# Substitutions in an antibody Fv against a DNA ligase

The target is a DNA ligase from Eubacteriales, possibly a single domain of it: MLKQPERESRNVNDFFYEMEGRQIQKMNKVLAGVELTKAEERTLMWLAGWEESTVDHLLSVIEKTARIRAEKKGGYAHK

The starting Fv, numbered sequentially along each chain (H: marks heavy, L: light, and target residues have no prefix): VH: QITLKESGPTLVKPTQTLTLTCTVSGFSLTHAEVHWIRQPPGKALEWLGVINPNGLAIYNAAFMSRLTITKDNSKNQVVLTMNNMDPVDTATYYCARDGGPEGAFDYWGQGTLVTVSS VL: DIQMTQSPSSLSASVGDRVTITCKASQDIDKALAWYQQKPGKAPKLLIYDASTRFTGVPDRFSGSGYGTDFTFTISSLQPEDIATYFCQQADSYPYTFGQGTKLEIK

The two are predicted to dock like this:
């Protein structure tokens, strides 16, 4: 689980610090239950500093991939 | 070619505000972090702060009260503003790129020496 | 703040010698360590990142190793153009901090 570092910030920086927090929260939701290496955590924390649309699209791809894998493996489709 | 170049005054009087501009080329400020680092004569490098792709600025706590980093992505410029300069702030000031999660500075500007004296 | 203690402060060696420089971190930084070369009047150049990975275009005679708190930088066969100051940098946490450097001279 990714943890947002505590940072001293100014009023102008509060907007972006809160954005970093939202990015990390989105990642934690999509990656819930995934064990991350230290290198993987470092990369994801770095990615949290990118634009929201970039992170949203990447997380969307991850969710779609996971859904496809679960559907193929399960084979338990309802009718 | 990736380049960074610092520009601004080379002589500043005590109490004045320093403004330095880092102009970048060959990469987008939306895809890399830019850091400010200084080197007092004969001393170790000191990390001042960073601005990340989405605009978050993070400062070294030792300078935080008088330091501001901003950027303009369309102008390829990162700006350092440092208030209340003192002779101990005499140093060569660098901007540097961190293009990945490793926290290593793969490209540096040439640096600009800023002297703070009466 | 993570303190980086670098040794030695200066070093004289002959062309062809093996040169070893060390950095010690005041706390565990995993492998988040970089090594730089700085020649007089010039900006630093990145040589090694992640403790042991050479940056693109860096000659094979430069290498790094270590993990946790103790790190080593080695030049396997010193060349005349290697005269410079070398320093480490931790990349584990802000503020990033640097060793004071090792000034390398040729005898």
């Amino acid at each position: 689980m990714l943890k947002q570092p505590e940072r001293e910030s100014r009023n102008v920086n509060d907007f972006f610090y809160e954005m970093e927090g939202r990015q990390i929260q989105k990642m934690n939701k999509v990656l819930a239950g995934v064990e991350l290496t230290k290198a993987e955590e470092r990369t994801l924390m770095w990615l949290a500093g990118w634009e929201e649309s970039t992170v949203d699209h990447l997380l969307s791809v991850i969710e779609k991939t996971a859904r496809i894998r679960a559907e193929k493996k399960g084979g338990y489709a309802h009718k | 070619q990736i380049t960074l170049k610092e520009s601004g005054p080379t002589l500043v009087k005590p109490t004045q505000t320093l403004t330095l501009t880092c102009t970048v080329s060959g990469f987008s400020l939306t895809h890399a972090e830019v850091h400010w680092i200084r080197q007092p004569p004969g001393k170790a490098l000191e990390w001042l702060g960073v601005i990340n792709p989405n605009g978050l600025a993070i400062y070294n706590a030792a300078f935080m009260s008088r330091l501001t980093i901003t950027k303009d992505n369309s102008k390829n410029q990162v700006v350092l503003t440092m208030n209340n300069m003192d002779p101990v702030d005499t140093a060569t000031y660098y901007c540097a790129r961190d293009g990945g999660p490793e926290g290593a500075f793969d490209y540096w500007g040439q640096g600009t020496l800023v002297t703070v004296s009466s | 703040d993570i303190q980086m203690t670098q040794s030695p402060s200066s070093l004289s060696a002959s062309v062809g010698d093996r040169v070893t420089i060390t950095c010690k971190a005041s706390q565990d930084i995993d492998k988040a360590l970089a090594w730089y070369q700085q020649k007089p009047g010039k900006a630093p150049k990145l040589l090694i990142y992640d403790a042991s990975t050479r940056f693109t275009g860096v000659p094979d005679r430069f290498s790094g190793s270590g993990y946790g708190t103790d790190f080593t930088f080695t030049i396997s066969s010193l060349q005349p153009e290697d005269i410079a100051t070398y320093f480490c940098q931790q990349a584990d946490s802000y503020p990033y901090t640097f060793g004071q450097g090792t000034k390398l001279e040729i005898k």

All structures and outcomes here come from computer prediction rather than laboratory measurement.

## Y to D at position L:94

Q: L:Y94, in CDR-L3, only grazes the target's R7. What happens when it becomes a negatively charged aspartate?

A: Predicted affinity is about the same, so the starting Fv remains the working design. L:D94 forms a salt bridge with R7, and H:N54 gains a hydrogen bond to the W50 backbone. The cost of stripping water from the charges may offset their attraction.

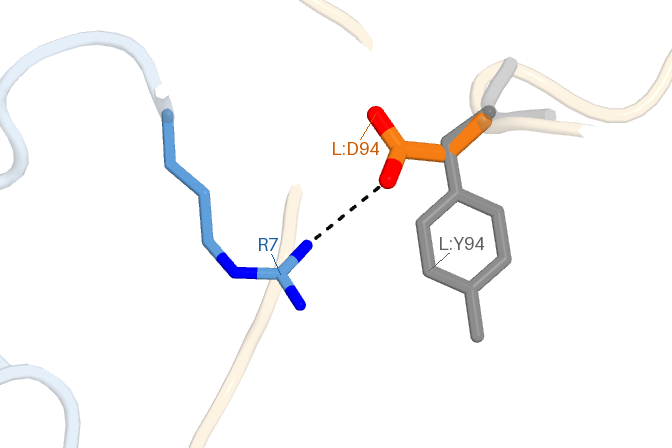
Y to D at position L:94 beside R7, with the old side chain gray, the new one orange and the target blue. Each close-up shows one of several predicted models, with close polar atoms joined by dashes; the text counts only contacts that most of the models share.

## N to T at position H:54

Q: H:N54, in CDR-H2, rests against M19, G49 and W50 and shares a backbone-to-backbone hydrogen bond with G49. How does threonine compare?

A: The substitution leaves predicted affinity level and is not kept. H:T54 makes the same contacts, although H:P53 loses its packing against W50. A bond between backbones needs no particular side chain, which may explain the tolerance.

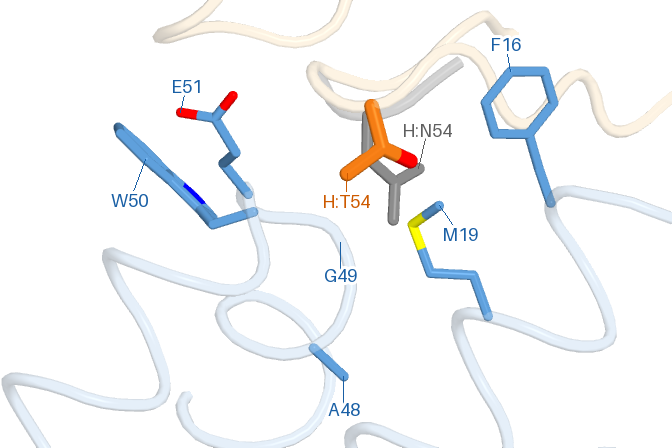
N to T at position H:54, with M19, G49 and W50 among the surrounding target residues.

## P to V at position H:53

Q: H:P53, in CDR-H2, lies against G49 and W50. What follows from exchanging its ring for valine?

A: There is little change in predicted affinity, and proline stays. H:V53 packs against W50 alone. H:N54 gains hydrogen bonds to the backbones of W50 and E51, while the H:A57 backbone loses its bond to N13, so gains and losses plausibly balance.

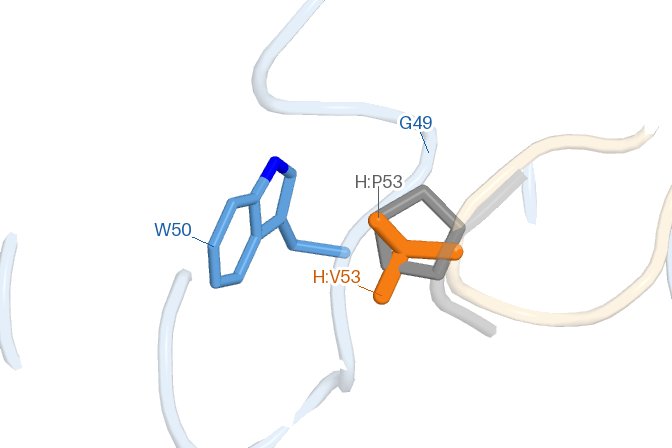
P to V at position H:53, next to G49 and W50.

## L to Q at position H:56

Q: H:L56, in CDR-H2, contacts F16, Y17 and E20. How does the design fare with glutamine, similar in size but polar?

A: Predicted affinity is lower, and leucine is retained. The variant cannot be placed reliably on the target, so its contacts are unknown. The aromatic rings of F16 and Y17 probably suit a hydrocarbon better than an amide that needs hydrogen-bond partners.

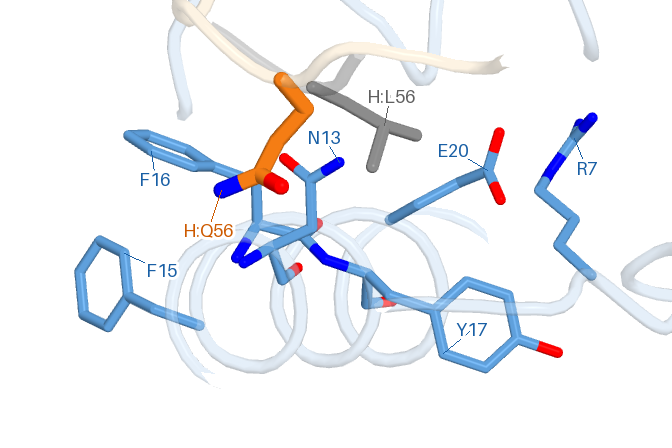
L to Q at position H:56 near F16, Y17 and E20, with the variant overlaid on the earlier design's pose.

## A to Y at position L:32

Q: L:A32, in CDR-L1, scarcely reaches R42. What does the much larger tyrosine do here?

A: It gives higher predicted affinity, and this becomes the working design. L:Y32 packs against R42, and L:D30 forms a salt bridge with K38. Farther away, H:T30 meets E51 and H:L56 meets V12, while H:P101 loses contact with T43. The ring likely helps by offering arginine a broad surface that alanine's methyl group cannot supply.

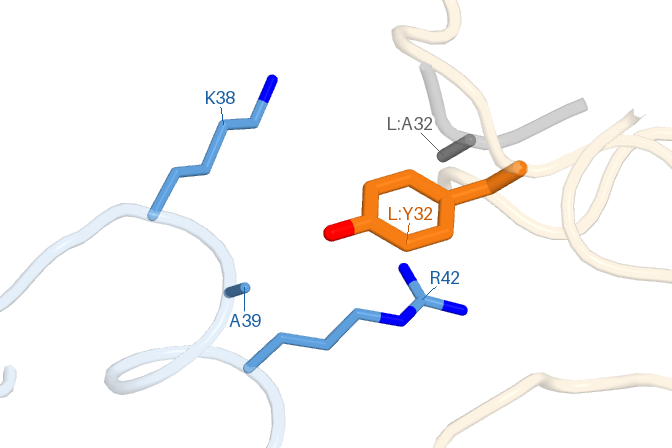
A to Y at position L:32, alongside K38, A39 and R42.

## G to E at position H:99

Q: H:G99, in CDR-H3, has only marginal contact with W46. Does adding glutamate's charged side chain matter?

A: Predicted affinity hardly moves, so glycine stays. H:E99 remains at the fringe of W46. Elsewhere, H:P101 gains packing against R42 and T43, and H:L56 loses V12. The new charge seems to find no target partner.

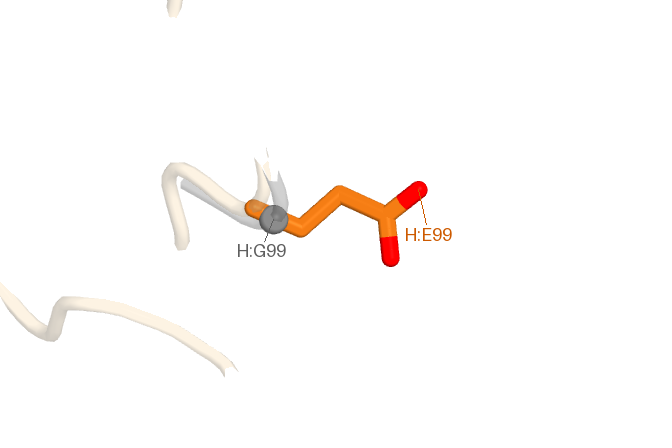
G to E at position H:99, with no target residue near enough to be drawn.

## P to G at position H:101

Q: H:P101, in CDR-H3, sits against W46, and its backbone hydrogen-bonds to R42. What is the effect of glycine?

A: The design has lower predicted affinity and is set aside. H:G101 only brushes R42 and W46, and the heavy chain loses packing against E51, V12 and R10, although L:Y32 and L:D92 gain contacts with K38. Proline probably supplies both a nonpolar surface and a restraint on the loop's shape, and glycine offers neither.

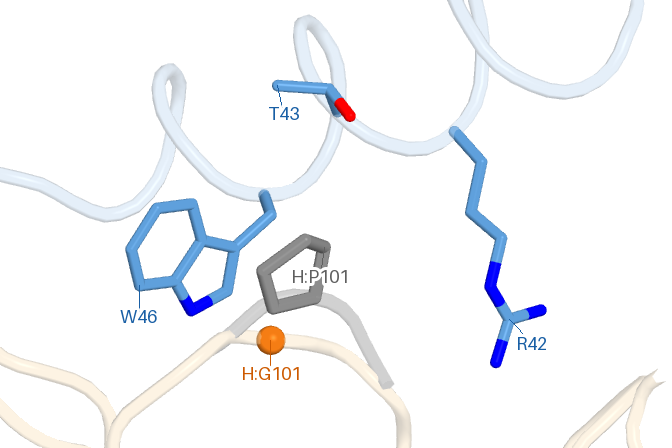
P to G at position H:101, facing R42, T43 and W46.

## D to L at position L:92

Q: L:D92, in CDR-L3, makes glancing contact with R42. What comes of replacing its charge with nonpolar leucine?

A: The two designs have similar predicted affinity, and aspartate remains. L:L92 engages R42 no more closely, and L:D30 loses its packing against K38. This position appears too peripheral for either side chain to contribute much.

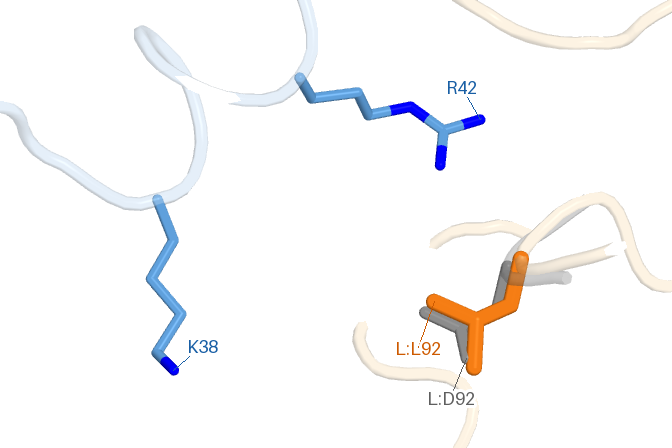
D to L at position L:92, near K38 and R42.

## N to A at position H:54

Q: H:N54 now touches M19, G49 and W50 and hydrogen-bonds to the backbones of the last two. How does trimming it to alanine turn out?

A: Predicted affinity is higher, and H:A54 joins L:Y32 in the working design. Alanine keeps the backbone bond with G49 and the packing against W50 but gives up the rest, so contacts alone do not explain the gain. Since threonine brings no benefit, one possibility is that a small nonpolar group settles here more easily than either polar side chain.

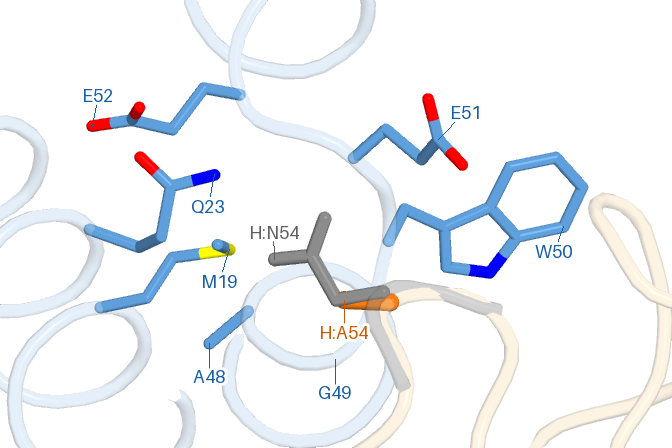
N to A at position H:54, amid target residues including M19, G49 and W50.

## G to W at position H:100

Q: H:G100, in CDR-H3, hydrogen-bonds to W46 through its backbone. What happens with tryptophan in its place?

A: Predicted affinity is far lower, and the substitution is dropped. No dependable arrangement of the complex emerges from which to read contacts. The broad, rigid indole may be hard to accommodate beside W46 without displacing the loop.

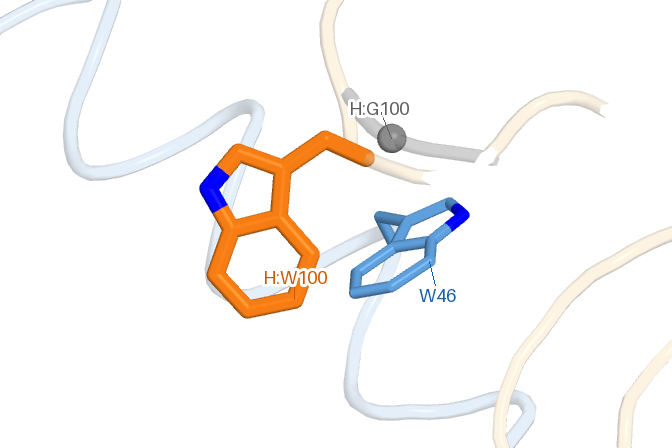
G to W at position H:100, beside the target's W46.

## I to L at position H:58

Q: H:I58, in CDR-H2, leans on R7. Does leucine, with the same atoms branched differently, change anything?

A: Higher predicted affinity makes this the new working design. H:L58 packs against N13, F16 and Y17, and its neighbors rearrange. H:N52 reaches F16, H:L56 trades Y17 and E20 for M19, and the backbone hydrogen bond to N13 passes from H:A57 to H:Y59. Moving the branch away from the backbone may let the loop seat better on this aromatic, helical patch.

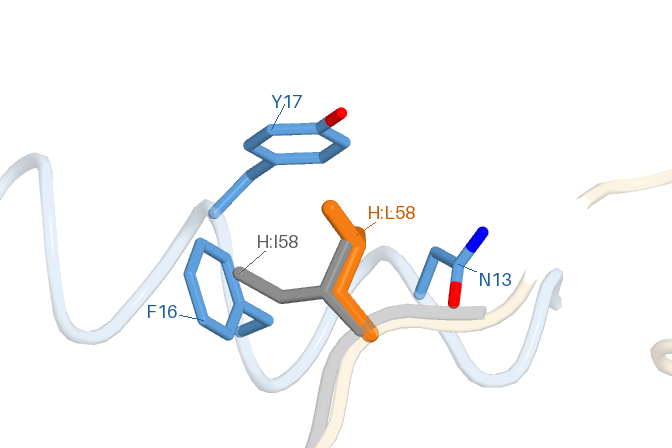
I to L at position H:58 near N13, F16 and Y17, with the old binder overlaid on the new pose.

## P to L at position H:53

Q: In the working design, H:P53 packs against W50 alone. How does leucine do there?

A: It comes out lower in predicted affinity, so proline stays. H:L53 still touches W50 and adds a backbone-to-backbone hydrogen bond with G49, while H:G100 loses its bond to W46. That exchange does not clearly account for the decline. Given the earlier tolerance of valine, leucine's extra length may be the difficulty.

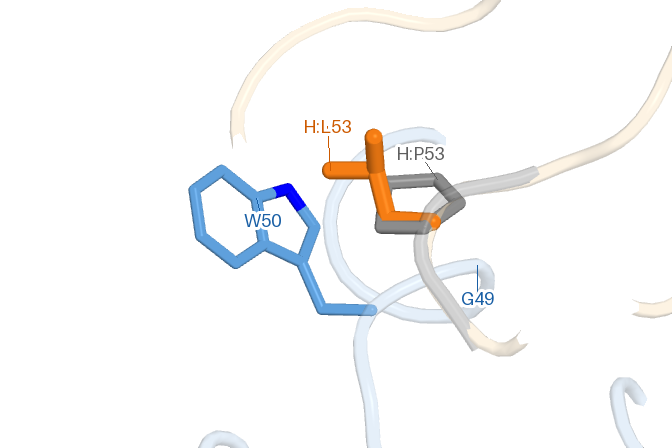
P to L at position H:53, shown with G49 and W50.

## G to R at position H:100

Q: H:G100 still makes its backbone hydrogen bond to W46. What does long, positively charged arginine do?

A: Predicted affinity holds roughly steady, and the working design keeps glycine. H:R100 merely skims W46, suggesting that the hydrogen bond is dispensable. Arginine's flexible chain can perhaps bend out of the way where tryptophan's rings cannot.

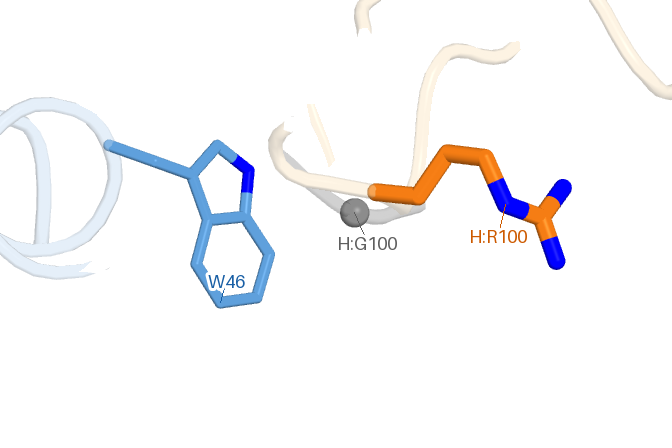
G to R at position H:100, next to W46.

## A to Q at position L:91

Q: The backbone of L:A91, in CDR-L3, hydrogen-bonds to R42. What results from lengthening the side chain to glutamine?

A: With predicted affinity essentially unchanged, the substitution is not carried forward. L:Q91 preserves the bond and L:Y94 gains contact with F16, but the backbone bonds from H:G100 to W46 and from H:E102 to R42 disappear. The added amide seems to contribute nothing directly.

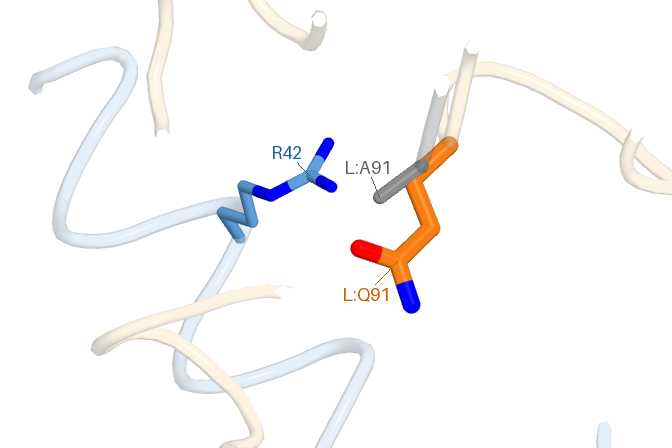
A to Q at position L:91, beside R42.

## P to N at position H:101

Q: H:P101 now nestles against R42, T43 and W46, with its backbone bonded to R42. How does polar asparagine compare?

A: The result is much lower predicted affinity, and proline is retained. The modelled placement is too uncertain to assign contacts. As with glycine, losing the ring probably loosens the loop, and an amide may be a poor match for the face of W46.

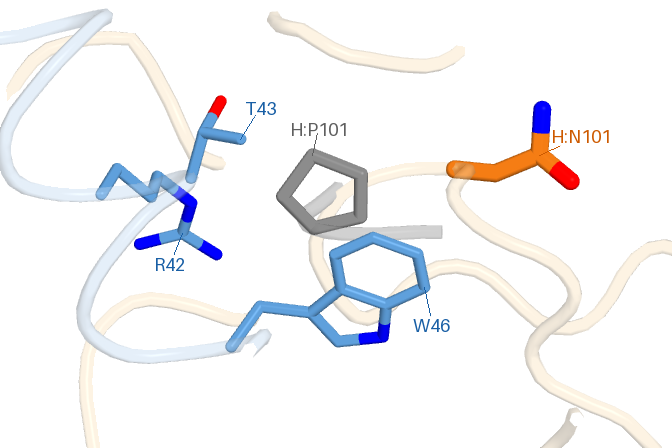
P to N at position H:101 near R42, T43 and W46, with the variant superimposed on the earlier design's pose.

## P to L at position H:101

Q: What if H:P101, with those same contacts to R42, T43 and W46, becomes leucine and so stays nonpolar?

A: Predicted affinity is again far lower, leaving the working design as it is. H:L101 holds no consistent contact with the target, and H:G100 loses its bond to W46. H:E102 gains packing and a salt bridge with R42, plus a hydrogen bond to T43, without making up the difference. Together, the three replacements suggest that proline's shape and rigidity matter beyond its nonpolar character.

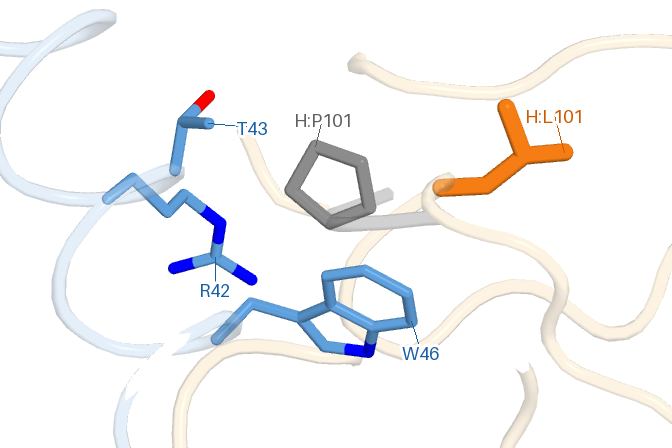
P to L at position H:101, shown with R42, T43 and W46.

## N to I at position H:52

Q: H:N52, in CDR-H2, touches F16 and G49. How does the design respond to hydrophobic isoleucine?

A: Its predicted affinity is far lower, so asparagine stays. H:I52 touches the same two residues, but H:L58 loses N13 and Y17, and H:Y59 loses V12. A side chain that branches next to the backbone may push the rest of the loop away from the target helix.

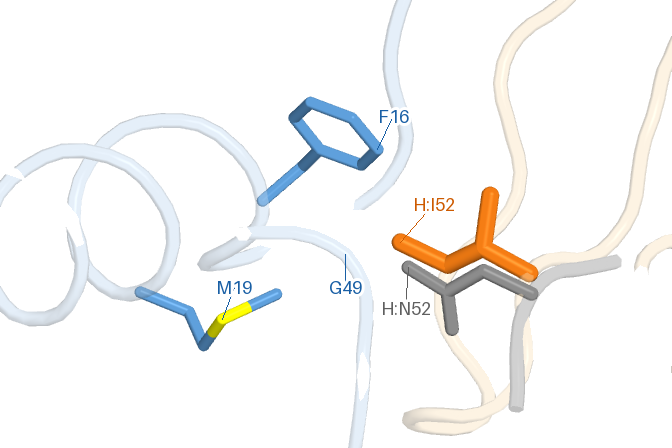
N to I at position H:52, near F16, M19 and G49.

## G to S at position H:99

Q: H:G99 still lies just within reach of W46. What does small, polar serine change?

A: Predicted affinity is comparable, and glycine is kept. H:S99 has the same faint contact with W46. As with glutamate, the side chain appears to lie outside the main interface.

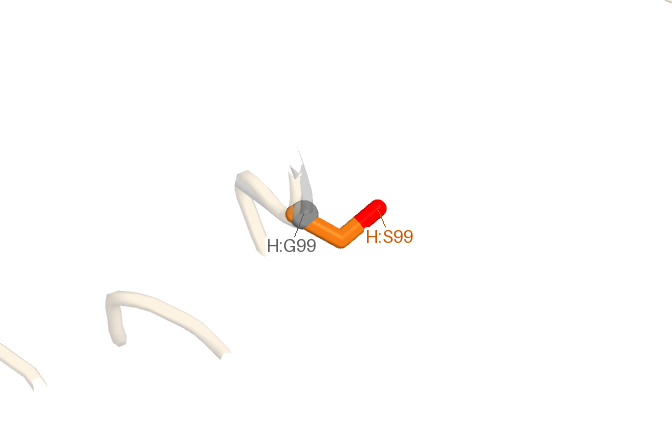
G to S at position H:99, where no target residue lies close enough to show.

## The final design and what the target favors

The best design overall combines A to Y at position L:32, N to A at position H:54 and I to L at position H:58. Its predicted affinity is far higher than that of the starting Fv, and its interface is modelled with moderate confidence.

Its sequence is: VH: QITLKESGPTLVKPTQTLTLTCTVSGFSLTHAEVHWIRQPPGKALEWLGVINPAGLALYNAAFMSRLTITKDNSKNQVVLTMNNMDPVDTATYYCARDGGPEGAFDYWGQGTLVTVSS VL: DIQMTQSPSSLSASVGDRVTITCKASQDIDKYLAWYQQKPGKAPKLLIYDASTRFTGVPDRFSGSGYGTDFTFTISSLQPEDIATYFCQQADSYPYTFGQGTKLEIK

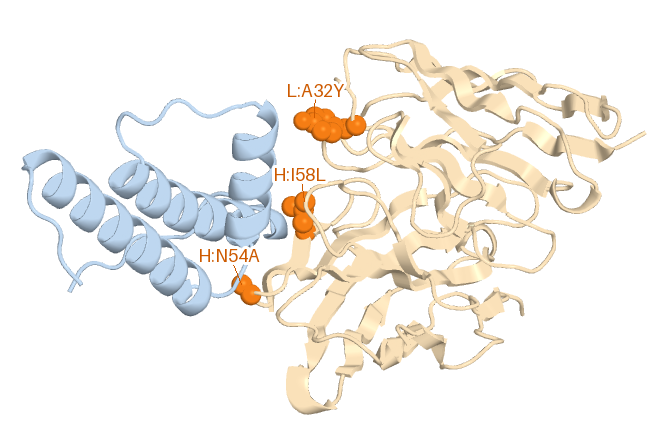
The whole final complex, with the target pale blue, the binder pale orange and the side chains that differ from the start as orange spheres.

In CDR-H2, the predictions favor leucines at H:56 and H:58, which together cover N13, F15, F16, Y17 and M19. Beside G49 and W50 they favor compact residues: asparagine at H:52, proline at H:53, and alanine at H:54 with its backbone bonded to G49.

On the helix bearing R42 and W46, they favor proline's ring at H:101 and tyrosine's aromatic surface at L:32. Backbone hydrogen bonds to R42 and a salt bridge from L:D30 to K38 accompany that packing.

The substitutions tried at H:99, L:91, L:92 and L:94 make little predicted difference. The predictions argue against glutamine at H:56 and leucine at H:53, and most strongly against isoleucine at H:52, tryptophan at H:100 and giving up the proline at H:101.